# Side-chain replacements in a minibinder against an Asinivirinae phage protein

Target, a phage protein from Asinivirinae: MEDWKVRLVEEYKQLLERMEKLSIALSKEEFYEKVGRVQHFYMVSQYTGMRIYKEALEDRLKDLGIKVE

Starting minibinder: GNYQKMYEEAEAKIEELAKKLENETDPDERFELLQEVIKAVFESIQSLVKAGKSNPNMSFKDAQEVLKLLLKLADMLQNIIRGYVAKQ

Computed backbone of the complex, before any changes:
Amino acid sequence: MEDWKVRLVEEYKQLLERMEKLSIALSKEEFYEKVGRVQHFYMVSQYTGMRIYKEALEDRLKDLGIKVE
Amino acid sequence: GNYQKMYEEAEAKIEELAKKLENETDPDERFELLQEVIKAVFESIQSLVKAGKSNPNMSFKDAQEVLKLLLKLADMLQNIIRGYVAKQ
Repeated sequence: MEDWKVRLVEEYKQLLERMEKLSIALSKEEFYEKVGRVQHFYMVSQYTGMRIYKEALEDRLKDLGIKVE
Repeated sequence: GNYQKMYEEAEAKIEELAKKLENETDPDERFELLQEVIKAVFESIQSLVKAGKSNPNMSFKDAQEVLKLLLKLADMLQNIIRGYVAKQ
């Protein structure tokens, strides 16, 4: 597989890992109270952007015929 | 704040643009309409984030509701982009 396609798969896997960790943190009320409303909403904005990024990478992988497990 | 109402107003604007895009046949106009959709989605995301951030009485439950609405906007954008690409 071409080097840039290998890097695309790695980028996607790293994004998924970061999204999972952020999603878990954002689901906890004690985290909300710890970081405060303002930081929480910046992280909500960050997560929303990561969702768009993830779906774009998924569509690129699908167009290239690459399955990621 | 009334975050659901903010979302519904954003959804209506984005759907109106998406219908114009779906009905447009000129490639340059289709691309211009896609750019308008992208702008409307991001402006709506920013408005909801700002509204939630600016409310000192925002509960965790309400913050979770705002996140859900933001993810709906993100999903709307991706669905419109998929439709745009499929018709190209």

All structures and binding outcomes described here were computed, and none was measured.

## 1. Lys53 to Ile

In the starting design, the first template, Lys53 of binder helix 2 lay against target Val38 and Tyr42. It hydrogen-bonded to that tyrosine and, through its backbone, to target Arg37. With isoleucine here, binding was expected to increase greatly, and this design became the template.

Isoleucine gave up the Tyr42 hydrogen bond, kept the other contacts and reached target Phe41, while binder Gly52 gained a backbone hydrogen bond to Arg37. This largely nonpolar patch probably preferred an uncharged, hydrophobic partner.

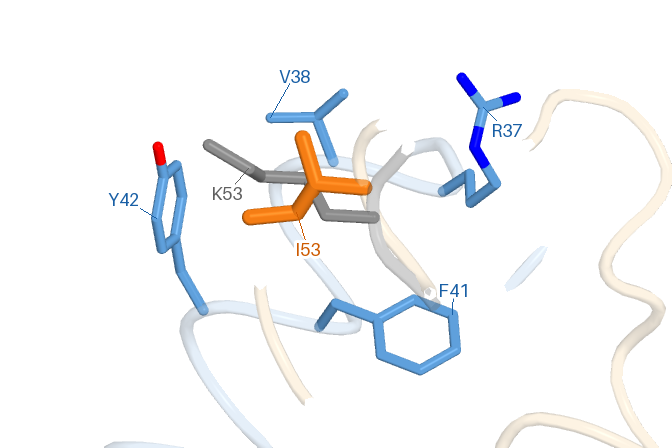
Lys53 to Ile beside target Arg37, Val38, Phe41 and Tyr42, with the old side chain gray, the new one orange and target residues blue. The close-ups each come from a single predicted structure, whose polar contacts are dashed; the description keeps to bonds found in a majority of the models.

## 2. Asn55 to Asp

Asn55, in the binder loop between helices 2 and 3, made a backbone hydrogen bond to target Arg37. The aspartate variant was expected to bind more weakly than the template and was set aside.

The backbone bond survived, but the new charge formed no salt bridge with the arginine. The contacts left the loss unexplained.

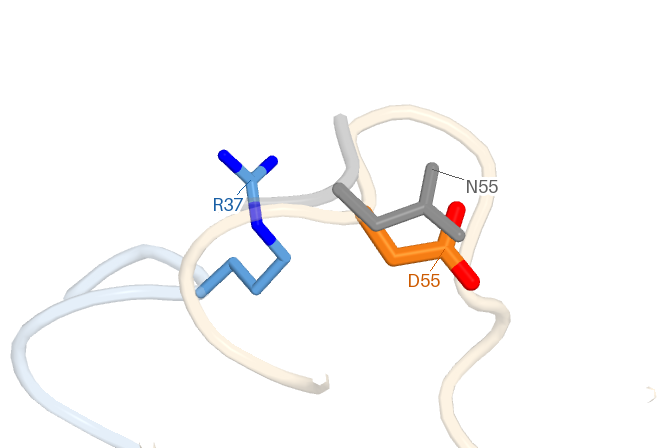
Asn55 to Asp beside target Arg37.

## 3. Leu67 to Asp and Asp75 to Glu

On binder helix 3, Leu67 touched target Val44, and Asp75 formed a salt bridge with target Arg51 near the like-charged target Glu55. The double variant was predicted to bind less strongly and was not kept.

Asp67 still met Val44 and hydrogen-bonded to target His40, but Glu75 lost the salt bridge. Binder Ile45 and Leu70 also parted from target Thr48. Either the broken ion pair or the cost of placing a carboxylate against valine could have been responsible.

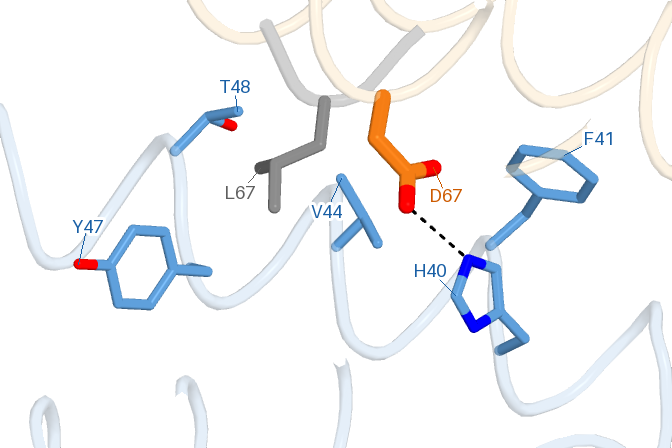
Leu67 to Asp among target His40, Phe41, Val44, Tyr47 and Thr48.

## 4. Pro56 to Thr and Leu77 to Ile

Pro56 in the binder loop only grazed target Arg37, while Leu77 on helix 3 rested on target Ile52. The prediction for the pair was a large setback, and the template stood.

Thr56 lay more fully against Arg37, and Ile77 still met Ile52, so the contacts offered no explanation. Losing proline's rigidity may have mattered, as may adding a beta-branched residue to a helix.

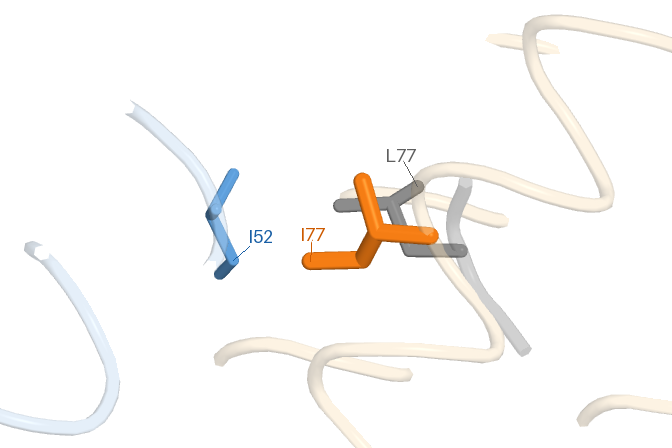
Leu77 to Ile beside target Ile52.

## 5. Leu70 to Phe

Leu70 on binder helix 3 sat against target Thr48. Once phenylalanine replaced it, binding was expected to decrease, so leucine stayed.

The ring spread over target Val44, Ser45 and Thr48. However, binder Ile45 lost Thr48, and binder Val49 exchanged target Phe41 and Ser45 for Tyr42. The added bulk seemingly won its contacts at the expense of helix 2.

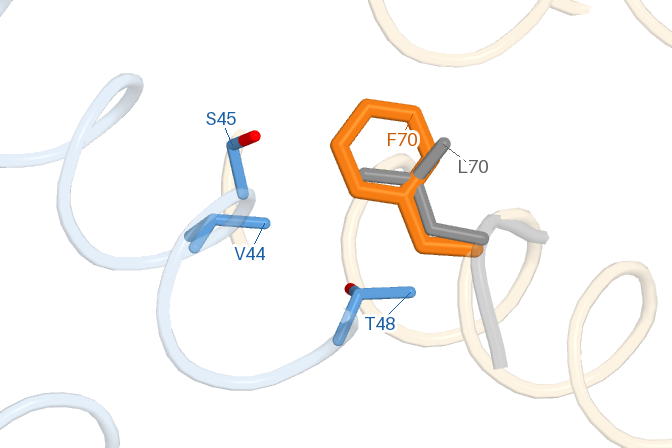
Leu70 to Phe with target Val44, Ser45 and Thr48.

## 6. Pro56 to Asp

Binder Pro56, at the fringe of target Arg37, was now replaced alone. The aspartate variant was expected to hold the target more weakly than the template and was dropped.

Asp56 did form a salt bridge with Arg37. An exposed ion pair often yields little, and this one may not have repaid a more flexible loop. Both designs lacking this proline fared worse, consistent with that reading.

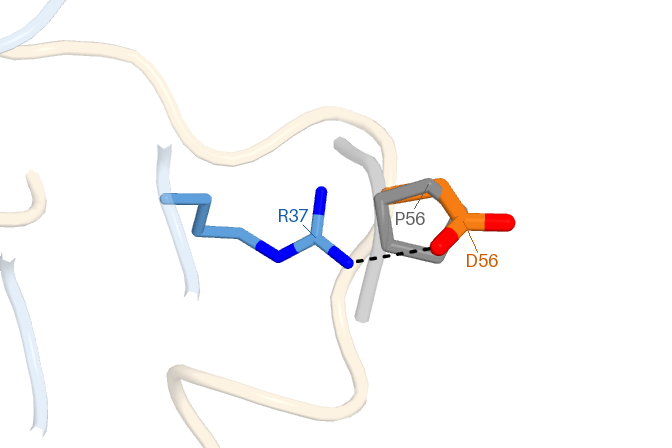
Pro56 to Asp beside target Arg37.

## 7. Ser59 to Asp and Leu67 to Ile

Ser59, at the end of the binder loop, brushed target Tyr32, and binder Leu67 contacted target Val44. This variant was predicted to bind far less strongly, and neither replacement was retained.

Both new residues kept those contacts, while binder Leu70 lost target Thr48 and binder Gln64 gained a hydrogen bond to the backbone of target Leu26. Helix 3 may have shifted, but neither replacement could be singled out.

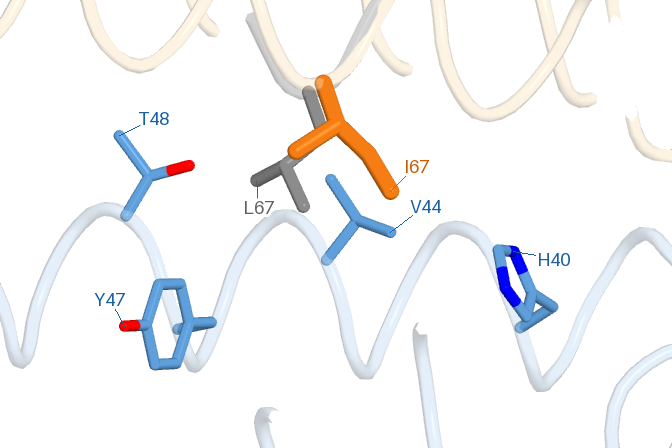
Leu67 to Ile among target His40, Val44, Tyr47 and Thr48.

## 8. Val49 to Tyr

Val49 on binder helix 2 fitted against target Phe41 and Ser45. The computed result for tyrosine was a large setback, leaving the template unchanged.

Tyr49 added target Tyr42 to those partners, but binder Ile45, Gly52 and Ala63 lost their respective contacts with target Thr48, Arg37 and Tyr32. The ring was probably too large and wedged the surfaces apart.

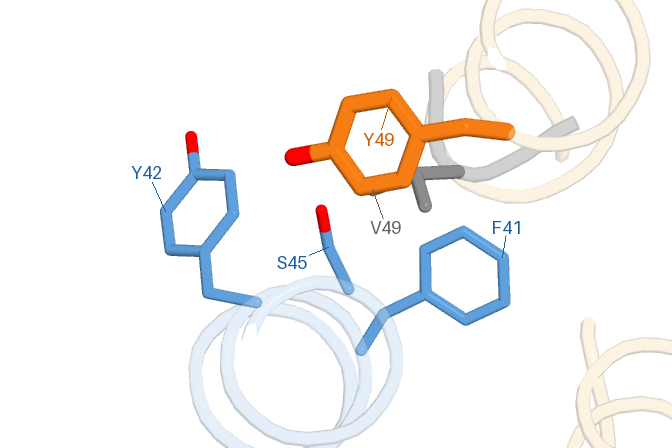
Val49 to Tyr with target Phe41, Tyr42 and Ser45.

## 9. Ser59 to Thr

Binder Ser59 had only marginal contact with target Tyr32. With threonine in its place, binding was expected to increase, and this design became the template.

Thr59 touched Tyr32 just as lightly, so the contacts did not explain the gain. Threonine often caps the start of a helix, and its branched side chain may have steadied the entry into helix 3.

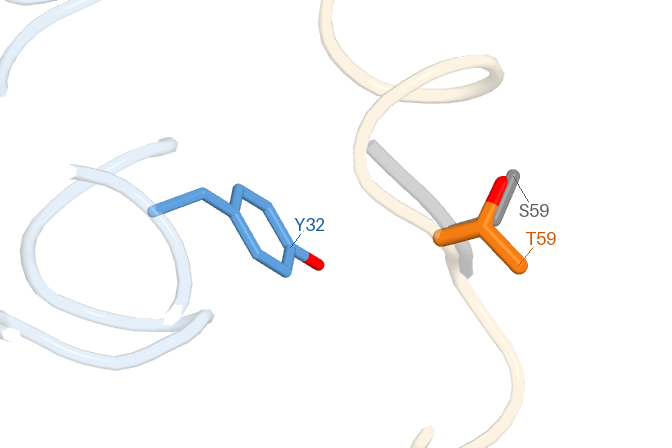
Ser59 to Thr beside target Tyr32.

## 10. Met58 to Ala and Leu70 to Thr

Met58 in the binder loop lay on target Arg37 and Phe41 and made a backbone hydrogen bond to target Tyr32. Binder Leu70 met target Thr48. The double variant was expected to bind more tightly than the template, and both replacements were carried forward.

Ala58 preserved all of methionine's partners, and Thr70 added a hydrogen bond to Thr48 while remaining against it. Smaller side chains may have allowed a closer fit, although their separate contributions were unknown.

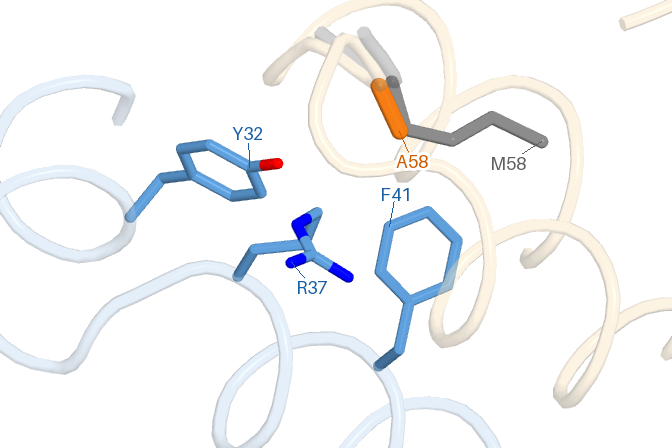
Met58 to Ala with target Tyr32, Arg37 and Phe41.

## 11. Asn55 to Gly and Gln78 to Ile

Binder Asn55 held target Arg37 by a backbone hydrogen bond, while Gln78 on helix 3 touched target Glu55 and hydrogen-bonded to target Asp59. The variant was predicted to bind about as strongly as the template, which was retained.

Both hydrogen bonds disappeared. In exchange, Ile78 lay against target Ile52 and Glu55, and binder Arg82 gained a salt bridge with Glu55. Gains and losses plausibly cancelled.

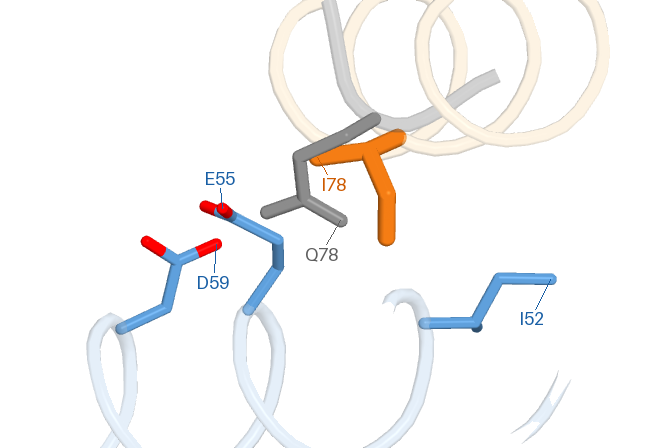
Gln78 to Ile with target Ile52, Glu55 and Asp59.

## 12. Phe60 to Val and Leu71 to Ser

Phe60, at the start of binder helix 3, covered target Ser27, Lys28, Glu29 and Tyr32. Further along, Leu71 contacted target Tyr47, Thr48 and Arg51. The prediction for this design was a large setback, and it was discarded.

Val60 reached only Glu29 and Tyr32, Ser71 reached only Arg51, and binder Ala63 lost Tyr32. Reduced nonpolar coverage at either or both sites was the likely cause.

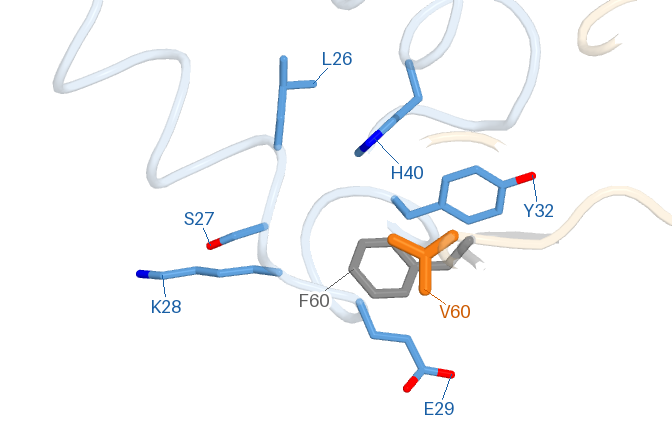
Phe60 to Val near target Ser27, Lys28, Glu29 and Tyr32.

## 13. Phe60 to Glu and Asp75 to Asn

This design replaced binder Phe60, which spanned target Ser27 to Glu29 and Tyr32, and binder Asp75, the ionic partner of target Arg51. Binding was expected to decrease sharply, so the template stayed.

Glu60 lost Ser27 and Lys28 and brought a negative charge beside Glu29. Asn75 made a hydrogen bond to Arg51 in place of the salt bridge. Either change could have contributed.

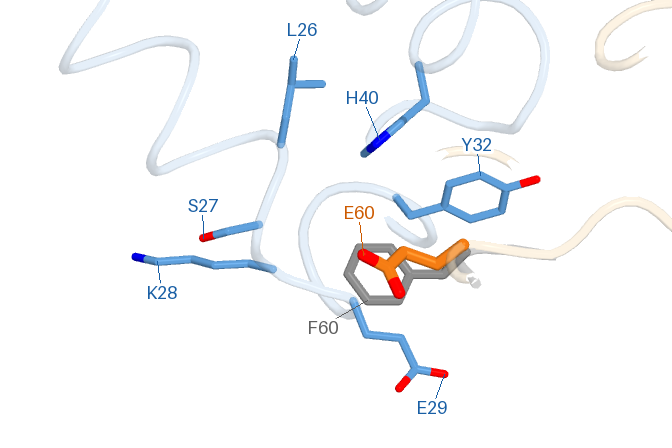
Phe60 to Glu near target Ser27, Lys28, Glu29 and Tyr32.

## 14. Phe42 to Val

Phe42 on binder helix 2 leaned on target Ile52. The valine variant was expected to bind about as tightly as the template and was not adopted.

Val42 had no persistent contact with the target. The ring apparently contributed little, perhaps because binder Ala74 also covered Ile52.

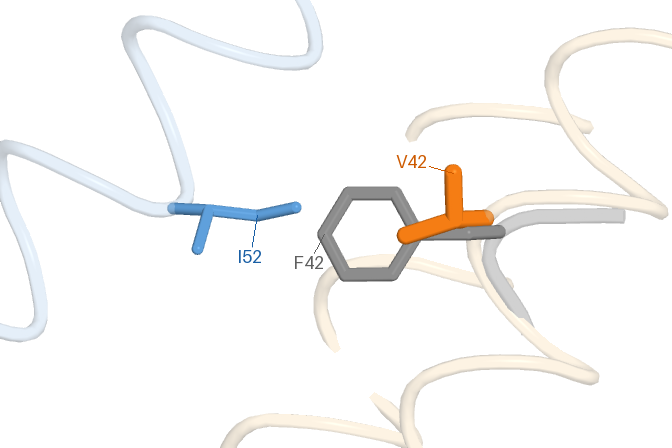
Phe42 to Val beside target Ile52.

## 15. Asp62 to Arg

Asp62, early in binder helix 3, scarcely reached target Phe41. The arginine variant was predicted to bind much less strongly, and aspartate was kept.

Arg62 was equally peripheral, so the contacts gave no reason. Negative charge tends to stabilize the first turn of a helix, and reversing it may have unsettled the binder itself.

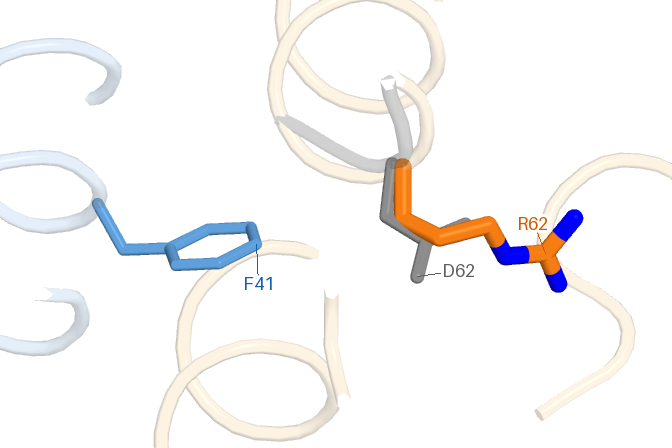
Asp62 to Arg beside target Phe41.

## 16. Ile53 to Tyr

Binder Ile53 nestled against target Val38, Phe41 and Tyr42, with a backbone hydrogen bond to target Arg37. Tyrosine was predicted to be a roughly neutral change, and isoleucine remained.

Tyr53 kept the same contacts. Unlike position 49, this site apparently had room for either an aliphatic or an aromatic side chain.

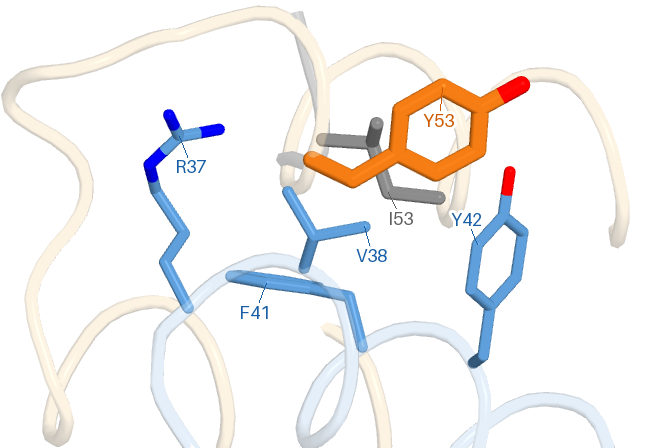
Ile53 to Tyr with target Arg37, Val38, Phe41 and Tyr42.

## 17. Phe60 to Asp

Binder Phe60, lying across target Ser27, Lys28, Glu29 and Tyr32, was here replaced alone. With aspartate, binding was expected to fall steeply, and the template was retained.

Asp60 touched only Glu29 and Tyr32, as valine and glutamate had. Repulsion from Glu29 was possible, but the feature common to all three designs was the missing ring and its lost reach to Ser27 and Lys28.

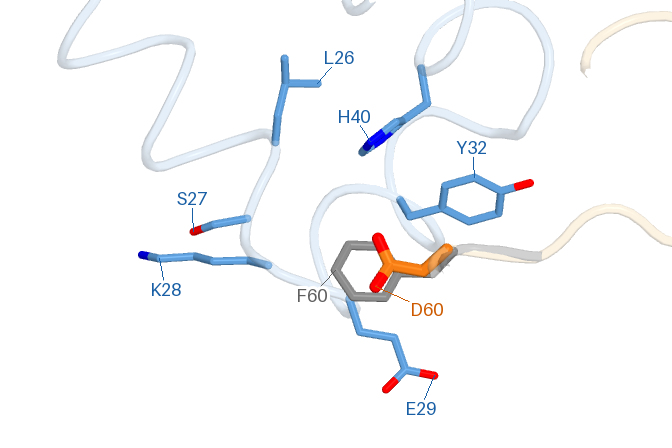
Phe60 to Asp near target Ser27, Lys28, Glu29 and Tyr32.

## 18. Ala74 to Tyr

Ala74 on binder helix 3 abutted target Ile52. The tyrosine variant was expected to bind far more weakly than the template and was set aside.

Tyr74 contacted target Arg51, Ile52 and Glu55 and hydrogen-bonded to the glutamate. Yet binder Thr70 and Gln78 lost their packing against target Thr48 and Glu55, respectively. As at positions 49 and 70, a large ring probably displaced its neighbors.

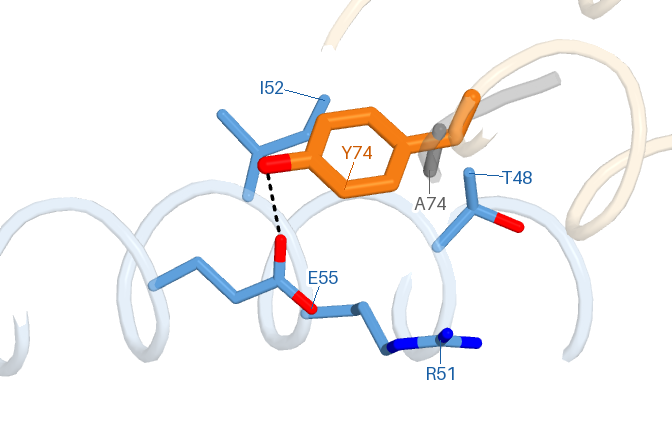
Ala74 to Tyr among target Thr48, Arg51, Ile52 and Glu55.

## What the target asked of a binder

The best design overall was design 10, which carried Lys53 to Ile, Met58 to Ala, Ser59 to Thr and Leu70 to Thr. Its interface was modelled with confidence, and it was predicted to bind far better than the starting minibinder.

Final sequence: GNYQKMYEEAEAKIEELAKKLENETDPDERFELLQEVIKAVFESIQSLVKAGISNPNATFKDAQEVLKLTLKLADMLQNIIRGYVAKQ

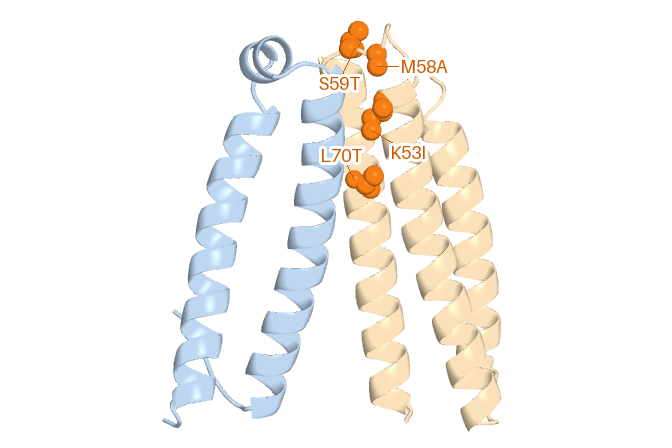
The final complex, with the target pale blue, the binder pale orange and side chains that differ from the start as orange spheres.

The predictions favored nonpolar cover for target Phe41 and its surroundings, supplied by binder Val49, Ala58, Ala63, Val66 and Leu67, with isoleucine or tyrosine at position 53. They favored phenylalanine at binder position 60, across target Ser27 to Glu29 and Tyr32. In the loop, which held target Arg37 and Tyr32 through backbone hydrogen bonds, they preferred Pro56 and Thr59, with Asp62 just beyond.

Further along helix 3, the favored design paired binder Thr70 with target Thr48, Leu71 with target Tyr47, Asp75 with target Arg51 and Arg82 with target Asp59, although none of these pairings was tested in isolation. Binder position 42 tolerated a smaller residue.

The predictions disfavored aromatic bulk at binder positions 49, 70 and 74, aspartate at 55, 56 and 60, and arginine at 62. Above all, they favored compact side chains where the helices met closely, since contacts gained there by a large residue came with contacts lost by its neighbors.